The target is the bacillithiol system redox-active protein YtxJ from Bacteroidota, taken here as a sequence that may be a single domain of the protein. The binder is a nanobody of 118 residues.

Target sequence: MNWRSLNSEGDLNDIIEDSHQHPQAILKHSTRCGISAMVKKRLELQWEAKNPKISIYILDLLANRELSNTIAQKFDIQHESPQLILLQNGVSTYHASHIGISSSAVAKHIQS

Starting nanobody: QVQLVESGGGLVQAGGSLRLSCAASRSISSILVMGWYRQAPGKQRELVADININGDTVYADSVKGRFTIARDNAKNTAYLQMNSLKPEDTAVYYCNAVIDYRRLVQLWGQGTQVTVSS

Modelled complex:
């Protein structure tokens, strides 16, 4: 599984626009956190099998603090680390934090 | 202090089986994730399998269909059943747990050697 990076507001705007075509996920990730590394690895092992039609992006929290704050304000989701945010049709339809993050949980929140 | 107590390693012929156990040294309110990582000589530690408090499991691709992880929440113990073992499974296996002890804390066992001879 190859991660796509979210590094700018332009990237975020593209993800939001693309969410009108198919679901998009954003993982807020800290490279200094063992729990974040565990969650990232769990997603890597199951994502393609569980969510093959969902594009997923990684936001490095150490490098992108302002962008992380922008996401929290735009979608009215309190920042957590790690955190997964699911976008459908331009809005957040699901989010989870810490060890509550799983590929199976995301799959259950896809609009039918 | 909470410690992880590992057992069940050893030497086994290719195609054989082993069962690893990992138990918390004392009762705690919540062990959120338990699992194993492994490290072969000259390689980085890699996730083998884990299981969360709800029974959701994750497996490395290299062990899917051969290894099974389970947990007994009453005993704060996880088990890794390793079947159809291959020489490439030879490594030190480290138990890992995520616990809620005033904050989320990740614990590691001391490791147990698994050696699979051809």
């Amino acid at each position: 599984m190859n991660w796509r990076s979210l590094n700018s507001e332009g990237d975020l705007n593209d993800i939001i626009e693309d969410s009108h075509q198919h679901p998009q996920a954003i993982l807020k990730h800290s490279t200094r956190c063992g729990i974040s590394a565990m969650v990232k690895k769990r997603l890597e092992l199951q994502w393609e099998a569980k969510n093959p039609k969902i594009s997923i992006y990684i936001l490095d929290l150490l490098a992108n603090r302002e962008l992380s704050n922008t996401i929290a304000q735009k979608f009215d989701i309190q920042h957590e680390s790690p955190q997964l945010i699911l976008l459908q049709n331009g809005v957040s339809t699901y989010h989870a934090s810490h060890i509550g993050i799983s590929s199976s949980a995301v799959a259950k929140h896809i609009q039918s | 202090q909470v410690q992880l107590v590992e057992s069940g390693g050893g030497l086994v012929q290719a195609g054989g089986s082993l069962r690893l156990s990992c138990a918390a040294s004392r009762s705690i309110s919540s062990i959120l994730v338990m699992g194993w990582y492994r490290q072969a000589p000259g390689k980085q530690r890699e996730l083998v399998a884990d299981i969360n408090i709800n029974g959701d499991t994750v497996y490395a691709d290299s062990v899917k269909g051969r290894f099974t992880i389970a947990r007994d929440n009453a005993k704060n113990t996880a088990y890794l059943q390793m079947n159809s073992l291959k020489p490439e499974d030879t490594a030190v296996y480290y138990c890992n747990a995520v616990i809620d002890y005033r904050r989320l804390v990740q614990l590691w066992g001391q490791g147990t050697q698994v050696t699979v001879s051809s």

The site has two parts. A helical stretch of the target presents G34, I35, M38, K41, R42, L45 and Q46, mixing hydrophobic, basic and polar chemistry, and a loop contributes H98, I99, G100, I101 and S102. Residues are numbered sequentially along each chain, not by an antibody scheme, and every swap is made in the nanobody. All structures and binding outcomes here come from computation rather than experiment.

The first mutant carries V58A in CDR2, where the starting valine lies against the target's R42, L45 and Q46. If tested, it is expected to come out far behind the starting design. The model cannot place it on the target with confidence. Alanine lacks both methyl branches of valine, which probably leaves too little nonpolar surface to cover this part of the helix.

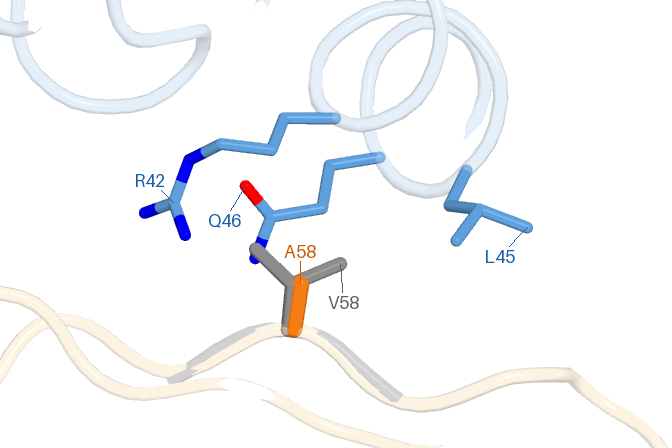
V58A, overlaid on the earlier pose beside target R42, L45 and Q46, with the old side chain in gray, the new one in orange and the target's residues in blue. Only one of the repeated predictions is pictured each time, with dashes for its possible hydrogen bonds; the text goes by what most predictions agree on, which may be fewer bonds.

The next mutant combines D50N and D56N, both in CDR2. D50 forms a salt bridge with the target's R42, while D56 only grazes that arginine. The predicted result is a large setback, and no reliable pose emerges. Asparagine keeps the size of aspartate but gives up its charge, so lost attraction to R42 is a plausible cause, although the two swaps cannot be weighed separately.

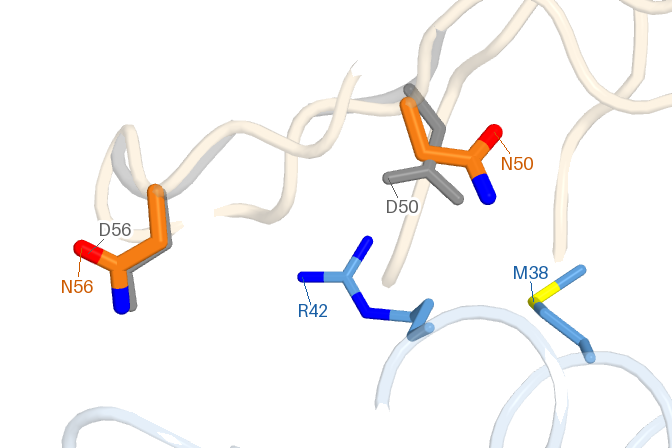
D50N and D56N, overlaid on the earlier pose, with target M38 and R42.

D50E is then paired with L104S. D50 is the salt-bridge partner of target R42, and L104, in CDR3, rests on target H98. The predicted binding outlook is strongly negative, with the mutant's placement uncertain. One swap lengthens an acid and the other trades a hydrophobic side chain for a small polar one. Either could be responsible.

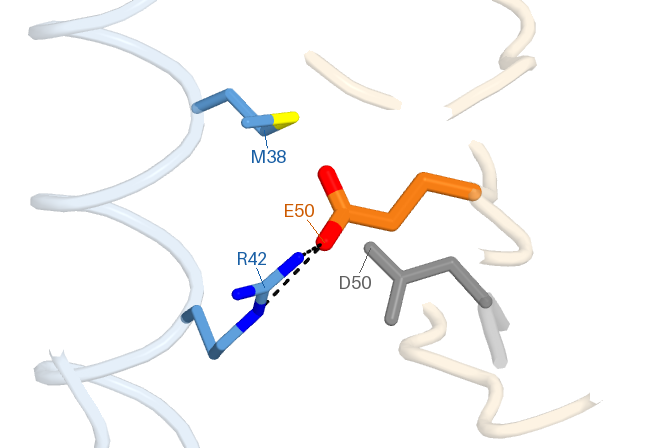
D50E with target M38 and R42.

Another mutant joins D50S to Y59W, replacing the aspartate that pairs with target R42 and a CDR2 tyrosine that brushes target L45. Under these swaps, predicted affinity drops steeply, and the model settles on no dependable arrangement. Serine is short and neutral and cannot form a salt bridge, but the bulkier tryptophan may add a cost of its own.

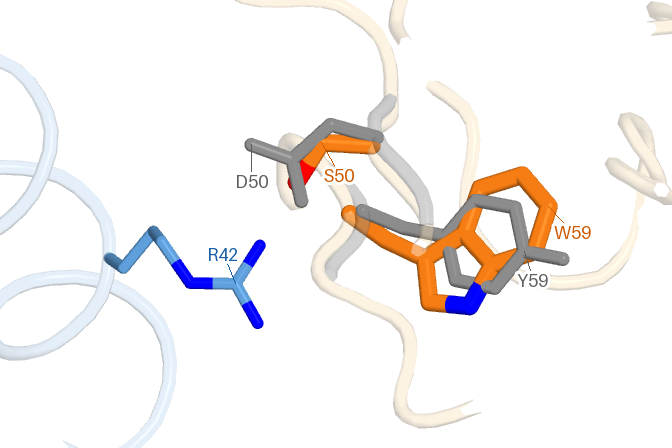
D50S and Y59W, overlaid on the earlier pose, with target R42.

V98I alters a CDR3 valine that sits against the target's I35 and M38. This swap is predicted to disfavor binding, plainly though less severely than the preceding ones. The pose is again uncertain. Isoleucine is also hydrophobic and branched, so the result suggests that there is little room here for even one more carbon.

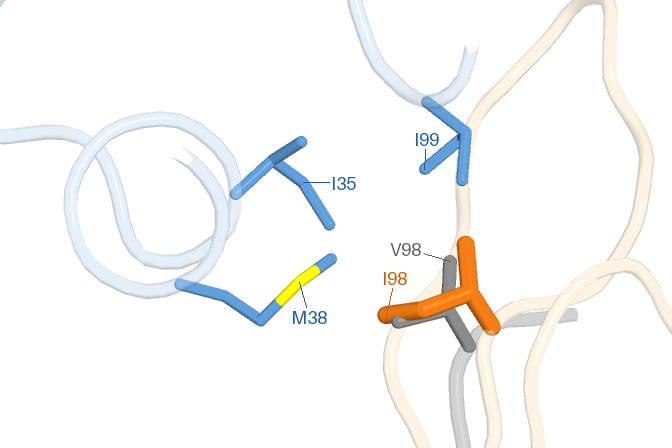
V98I with target I35, M38 and I99.

D50M puts methionine in place of the aspartate bridged to target R42. The mutant is expected to fall far behind the best design so far, which is still the starting sequence. It yields no trustworthy pose. As a lone swap, it shows that the predictions are sensitive to position 50 itself, and a flexible nonpolar chain appears to be no substitute for a compact carboxylate.

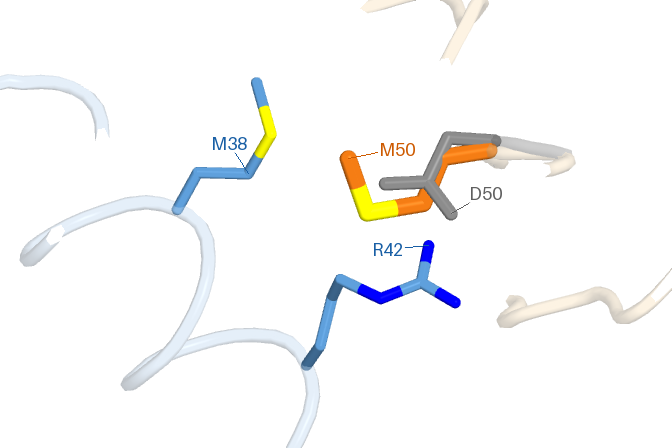
D50M, overlaid on the earlier pose, with target M38 and R42.

D56E lengthens the CDR2 acid that lies at the fringe of target R42. In predicted binding, it amounts to a neutral change, and it is not kept. The glutamate makes the same glancing contact as the aspartate. The charge is preserved and, with so little contact at this stage, the added length presumably matters little.

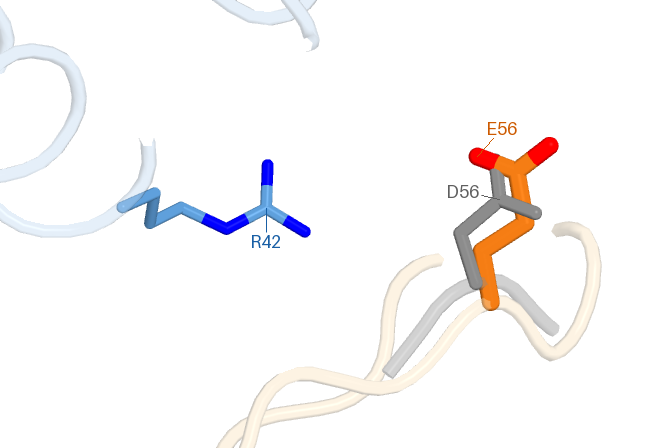
D56E with target R42.

D50E alone applies the same lengthening to the acid in the salt bridge with target R42. Its computed outlook for binding is strongly negative, and no convincing pose is found. This swap is therefore enough to account for the earlier result with L104S, leaving the serine's effect unknown. Since neutral replacements and a longer acid all fare badly, position 50 seems to need both a negative charge and the short reach of aspartate.

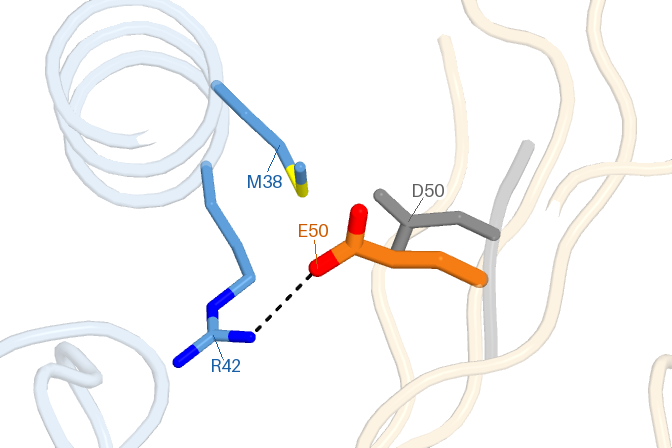
D50E alone, with target M38 and R42.

V58E brings an acid to the valine position that faces target R42, L45 and Q46. Under this swap, predicted affinity moves sharply downward, and the model cannot dock the mutant reliably. A nearby arginine does not guarantee a useful charge pair. Glutamate is costly to strip of water, and it probably suits L45 poorly compared with valine.

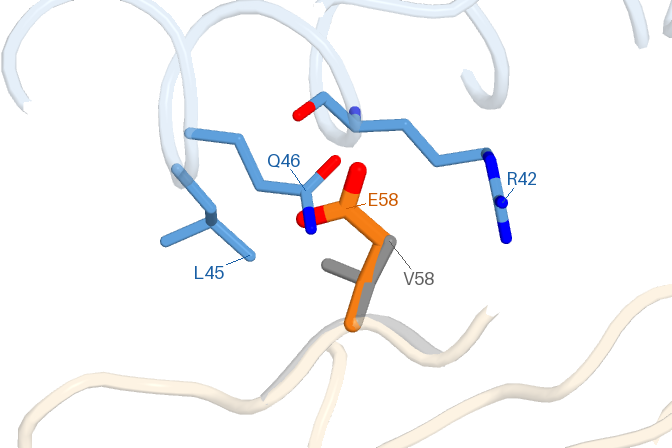
V58E, overlaid on the earlier pose, with target R42, L45 and Q46.

The following mutant introduces D100Y and L104Y in CDR3. The nanobody's D100 has no persistent contact with the target, and L104 leans on target H98. Together the swaps are predicted to favor binding, and both are carried forward in the best design so far.

Y104 keeps the contact with H98 and also reaches the target's I35 and I99, while Y100 remains without a steady partner. Elsewhere, the nanobody's Q106 comes to lie on target M38 as its V33 loses that contact. The broad aromatic ring at 104 plausibly helps by spanning the helix and the loop, but an indirect contribution from Y100 cannot be excluded.

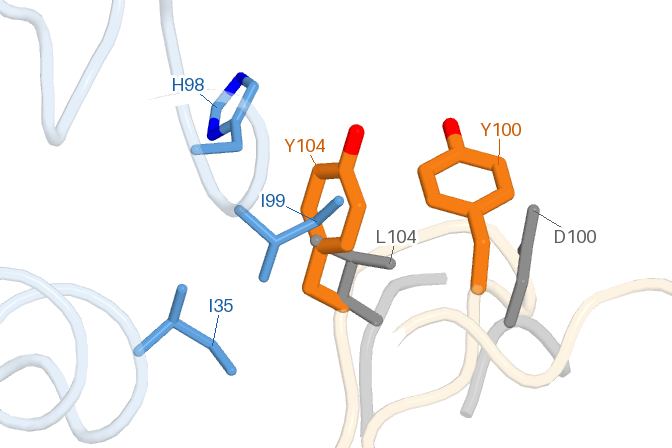
L104Y and D100Y with target I35, H98 and I99.

On this background, Y104L is combined with V105R. Y104 covers target I35, H98 and I99, and its CDR3 neighbor V105 makes no lasting contact. If tested, the mutant should come out behind the best design so far, according to the prediction. The restored leucine touches only H98, and R105 finds no regular partner. The shrunken footprint supports a role for the tyrosine, though the added positive charge may share the blame.

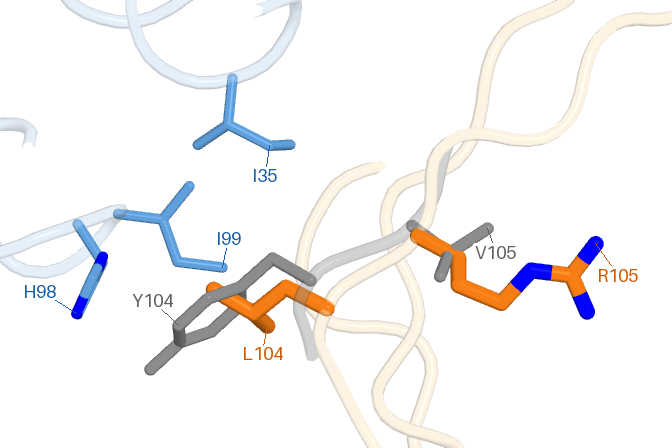
Y104L and V105R with target I35, H98 and I99.

V58Y places an aromatic ring where valine meets target R42, L45 and Q46. The prediction is a major setback, with no well-defined pose. Tyrosine is probably too large for the space against the helix. Taken with alanine and glutamate, it suggests a position that selects for both size and nonpolar character.

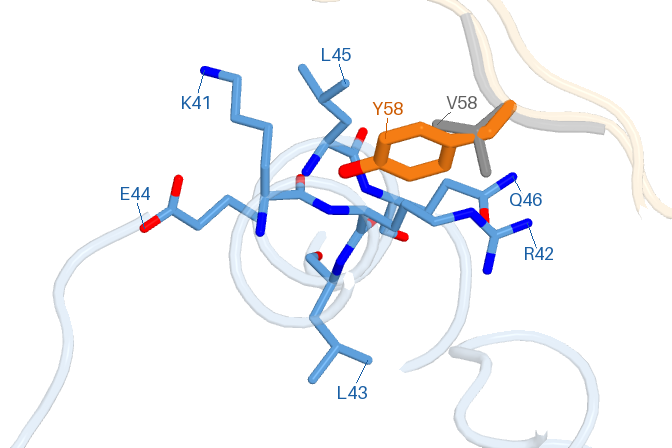
V58Y, overlaid on the earlier pose, with the target stretch from K41 to Q46.

N52K replaces a CDR2 asparagine that has no consistent contact with the target. The predicted binding outlook is positive, and K52 joins the two tyrosines in the best design so far.

The lysine lies along target R42 and donates a hydrogen bond to the backbone of target I99. At the same time, the nanobody's D56 forms a salt bridge with R42, and its Q106 lets go of target I35 and M38. Bringing lysine close to arginine would ordinarily be unfavorable. Here the nanobody's D50 and D56 may offset the repulsion, while the long side chain reaches a loop that asparagine does not.

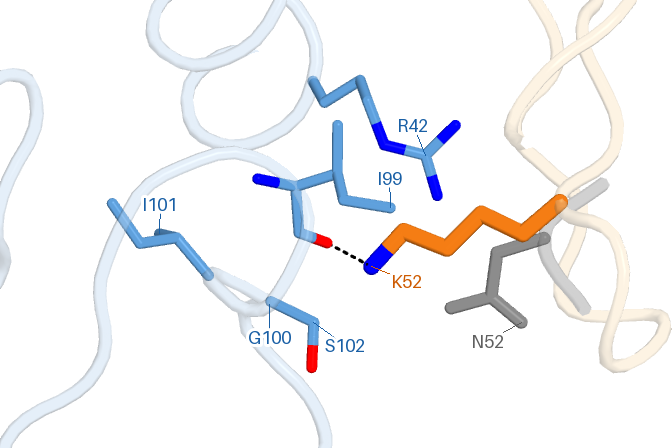
N52K with target R42, I99, G100, I101 and S102.

T57P changes a CDR2 threonine that makes a backbone hydrogen bond with target Q46. Under this swap, predicted affinity moves upward, and the proline is kept in the best design so far. P57 itself only skims target R42 and Q46, and the threonine's hydrogen bond is gone, but the neighboring D56 gains a backbone hydrogen bond with R42. Proline restricts backbone rotation, so it may hold D56 and V58 in a favorable arrangement. Its own contacts do not explain the gain.

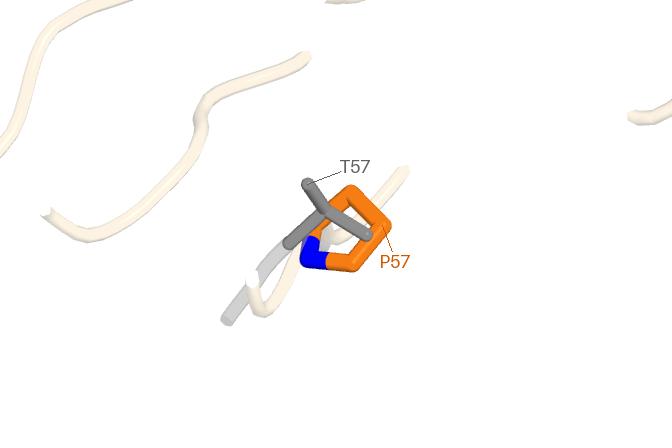
T57P, with no target residue near enough to be drawn.

D56Y is next combined with Y59F. By now D56 has a salt bridge and a backbone hydrogen bond with target R42, as well as a hydrogen bond with target Q46, whereas Y59 lightly touches target L45. The pair is predicted to disfavor binding strongly, and the pose becomes unreliable. Replacing a well-connected acid with a large neutral ring is the likelier cause, consistent with the earlier tolerance of glutamate at 56. The loss of the hydroxyl at 59 is not tested separately.

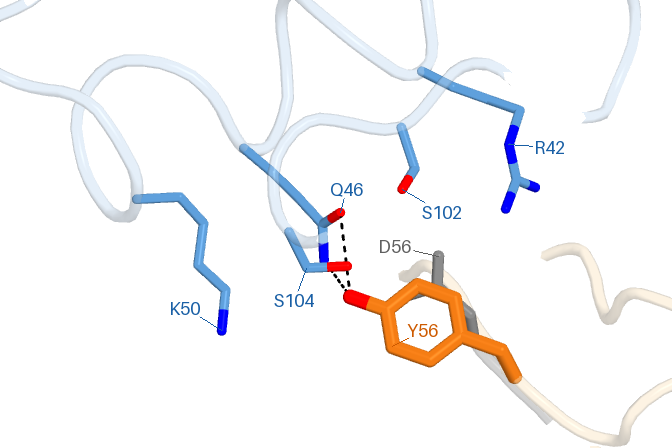
D56Y with target R42, Q46, K50, S102 and S104.

V58A is now made in the design bearing K52, P57, Y100 and Y104, where the valine still lies against target R42, L45 and Q46. This mutant is expected to finish far behind the best design so far. A pose is obtained this time, and it shows alanine retaining R42 but losing L45 and Q46. The gains elsewhere apparently cannot make up for that missing packing.

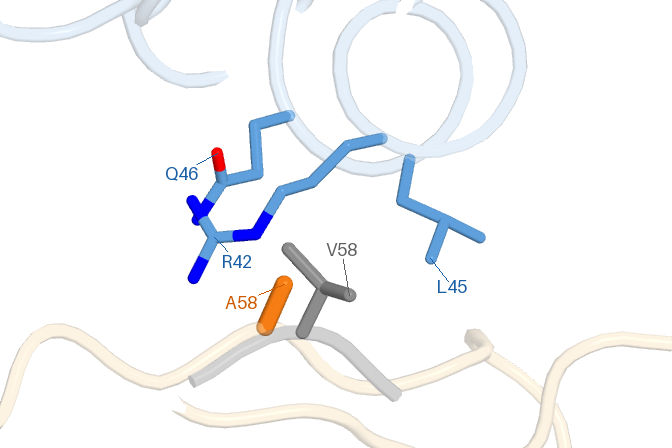
V58A in the later design, with target R42, L45 and Q46.

The best design overall carries N52K, T57P, D100Y and L104Y. It is predicted to bind far better than the starting nanobody, and its interface is modelled with confidence.

Final nanobody: QVQLVESGGGLVQAGGSLRLSCAASRSISSILVMGWYRQAPGKQRELVADIKINGDPVYADSVKGRFTIARDNAKNTAYLQMNSLKPEDTAVYYCNAVIYYRRYVQLWGQGTQVTVSS

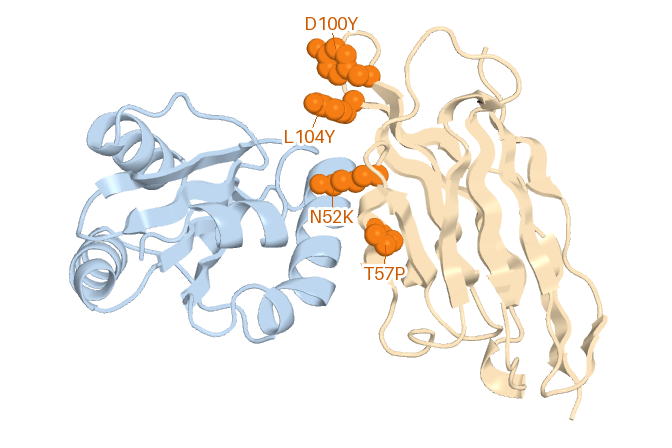
The whole final complex, with the target in pale blue, the nanobody in pale orange and the side chains that differ from the start as orange spheres.

The predictions favor a binder that surrounds the target's R42 with well-placed acids. Nanobody position 50 calls for aspartate specifically, and position 56 is served by aspartate too, with glutamate tolerated in the starting background. Lysine at 52 links this polar cluster to the backbone of target I99 and I101, and proline at 57 appears to support it through loop shape.

Around that center, the predictions favor closely fitted hydrophobic side chains. The nanobody's V58 covers target R42, L45 and Q46, its V98 meets I35, M38 and I99, and its V33 lies on M38 and I99 in the final model. An aromatic ring suits position 104, across target I35, H98 and I99, while the value of the accompanying Y100 remains unresolved. The changes to avoid are neutralizing or lengthening D50, making V58 smaller, charged or aromatic, enlarging V98 and, probably, giving up the acid at 56 or the ring at 104.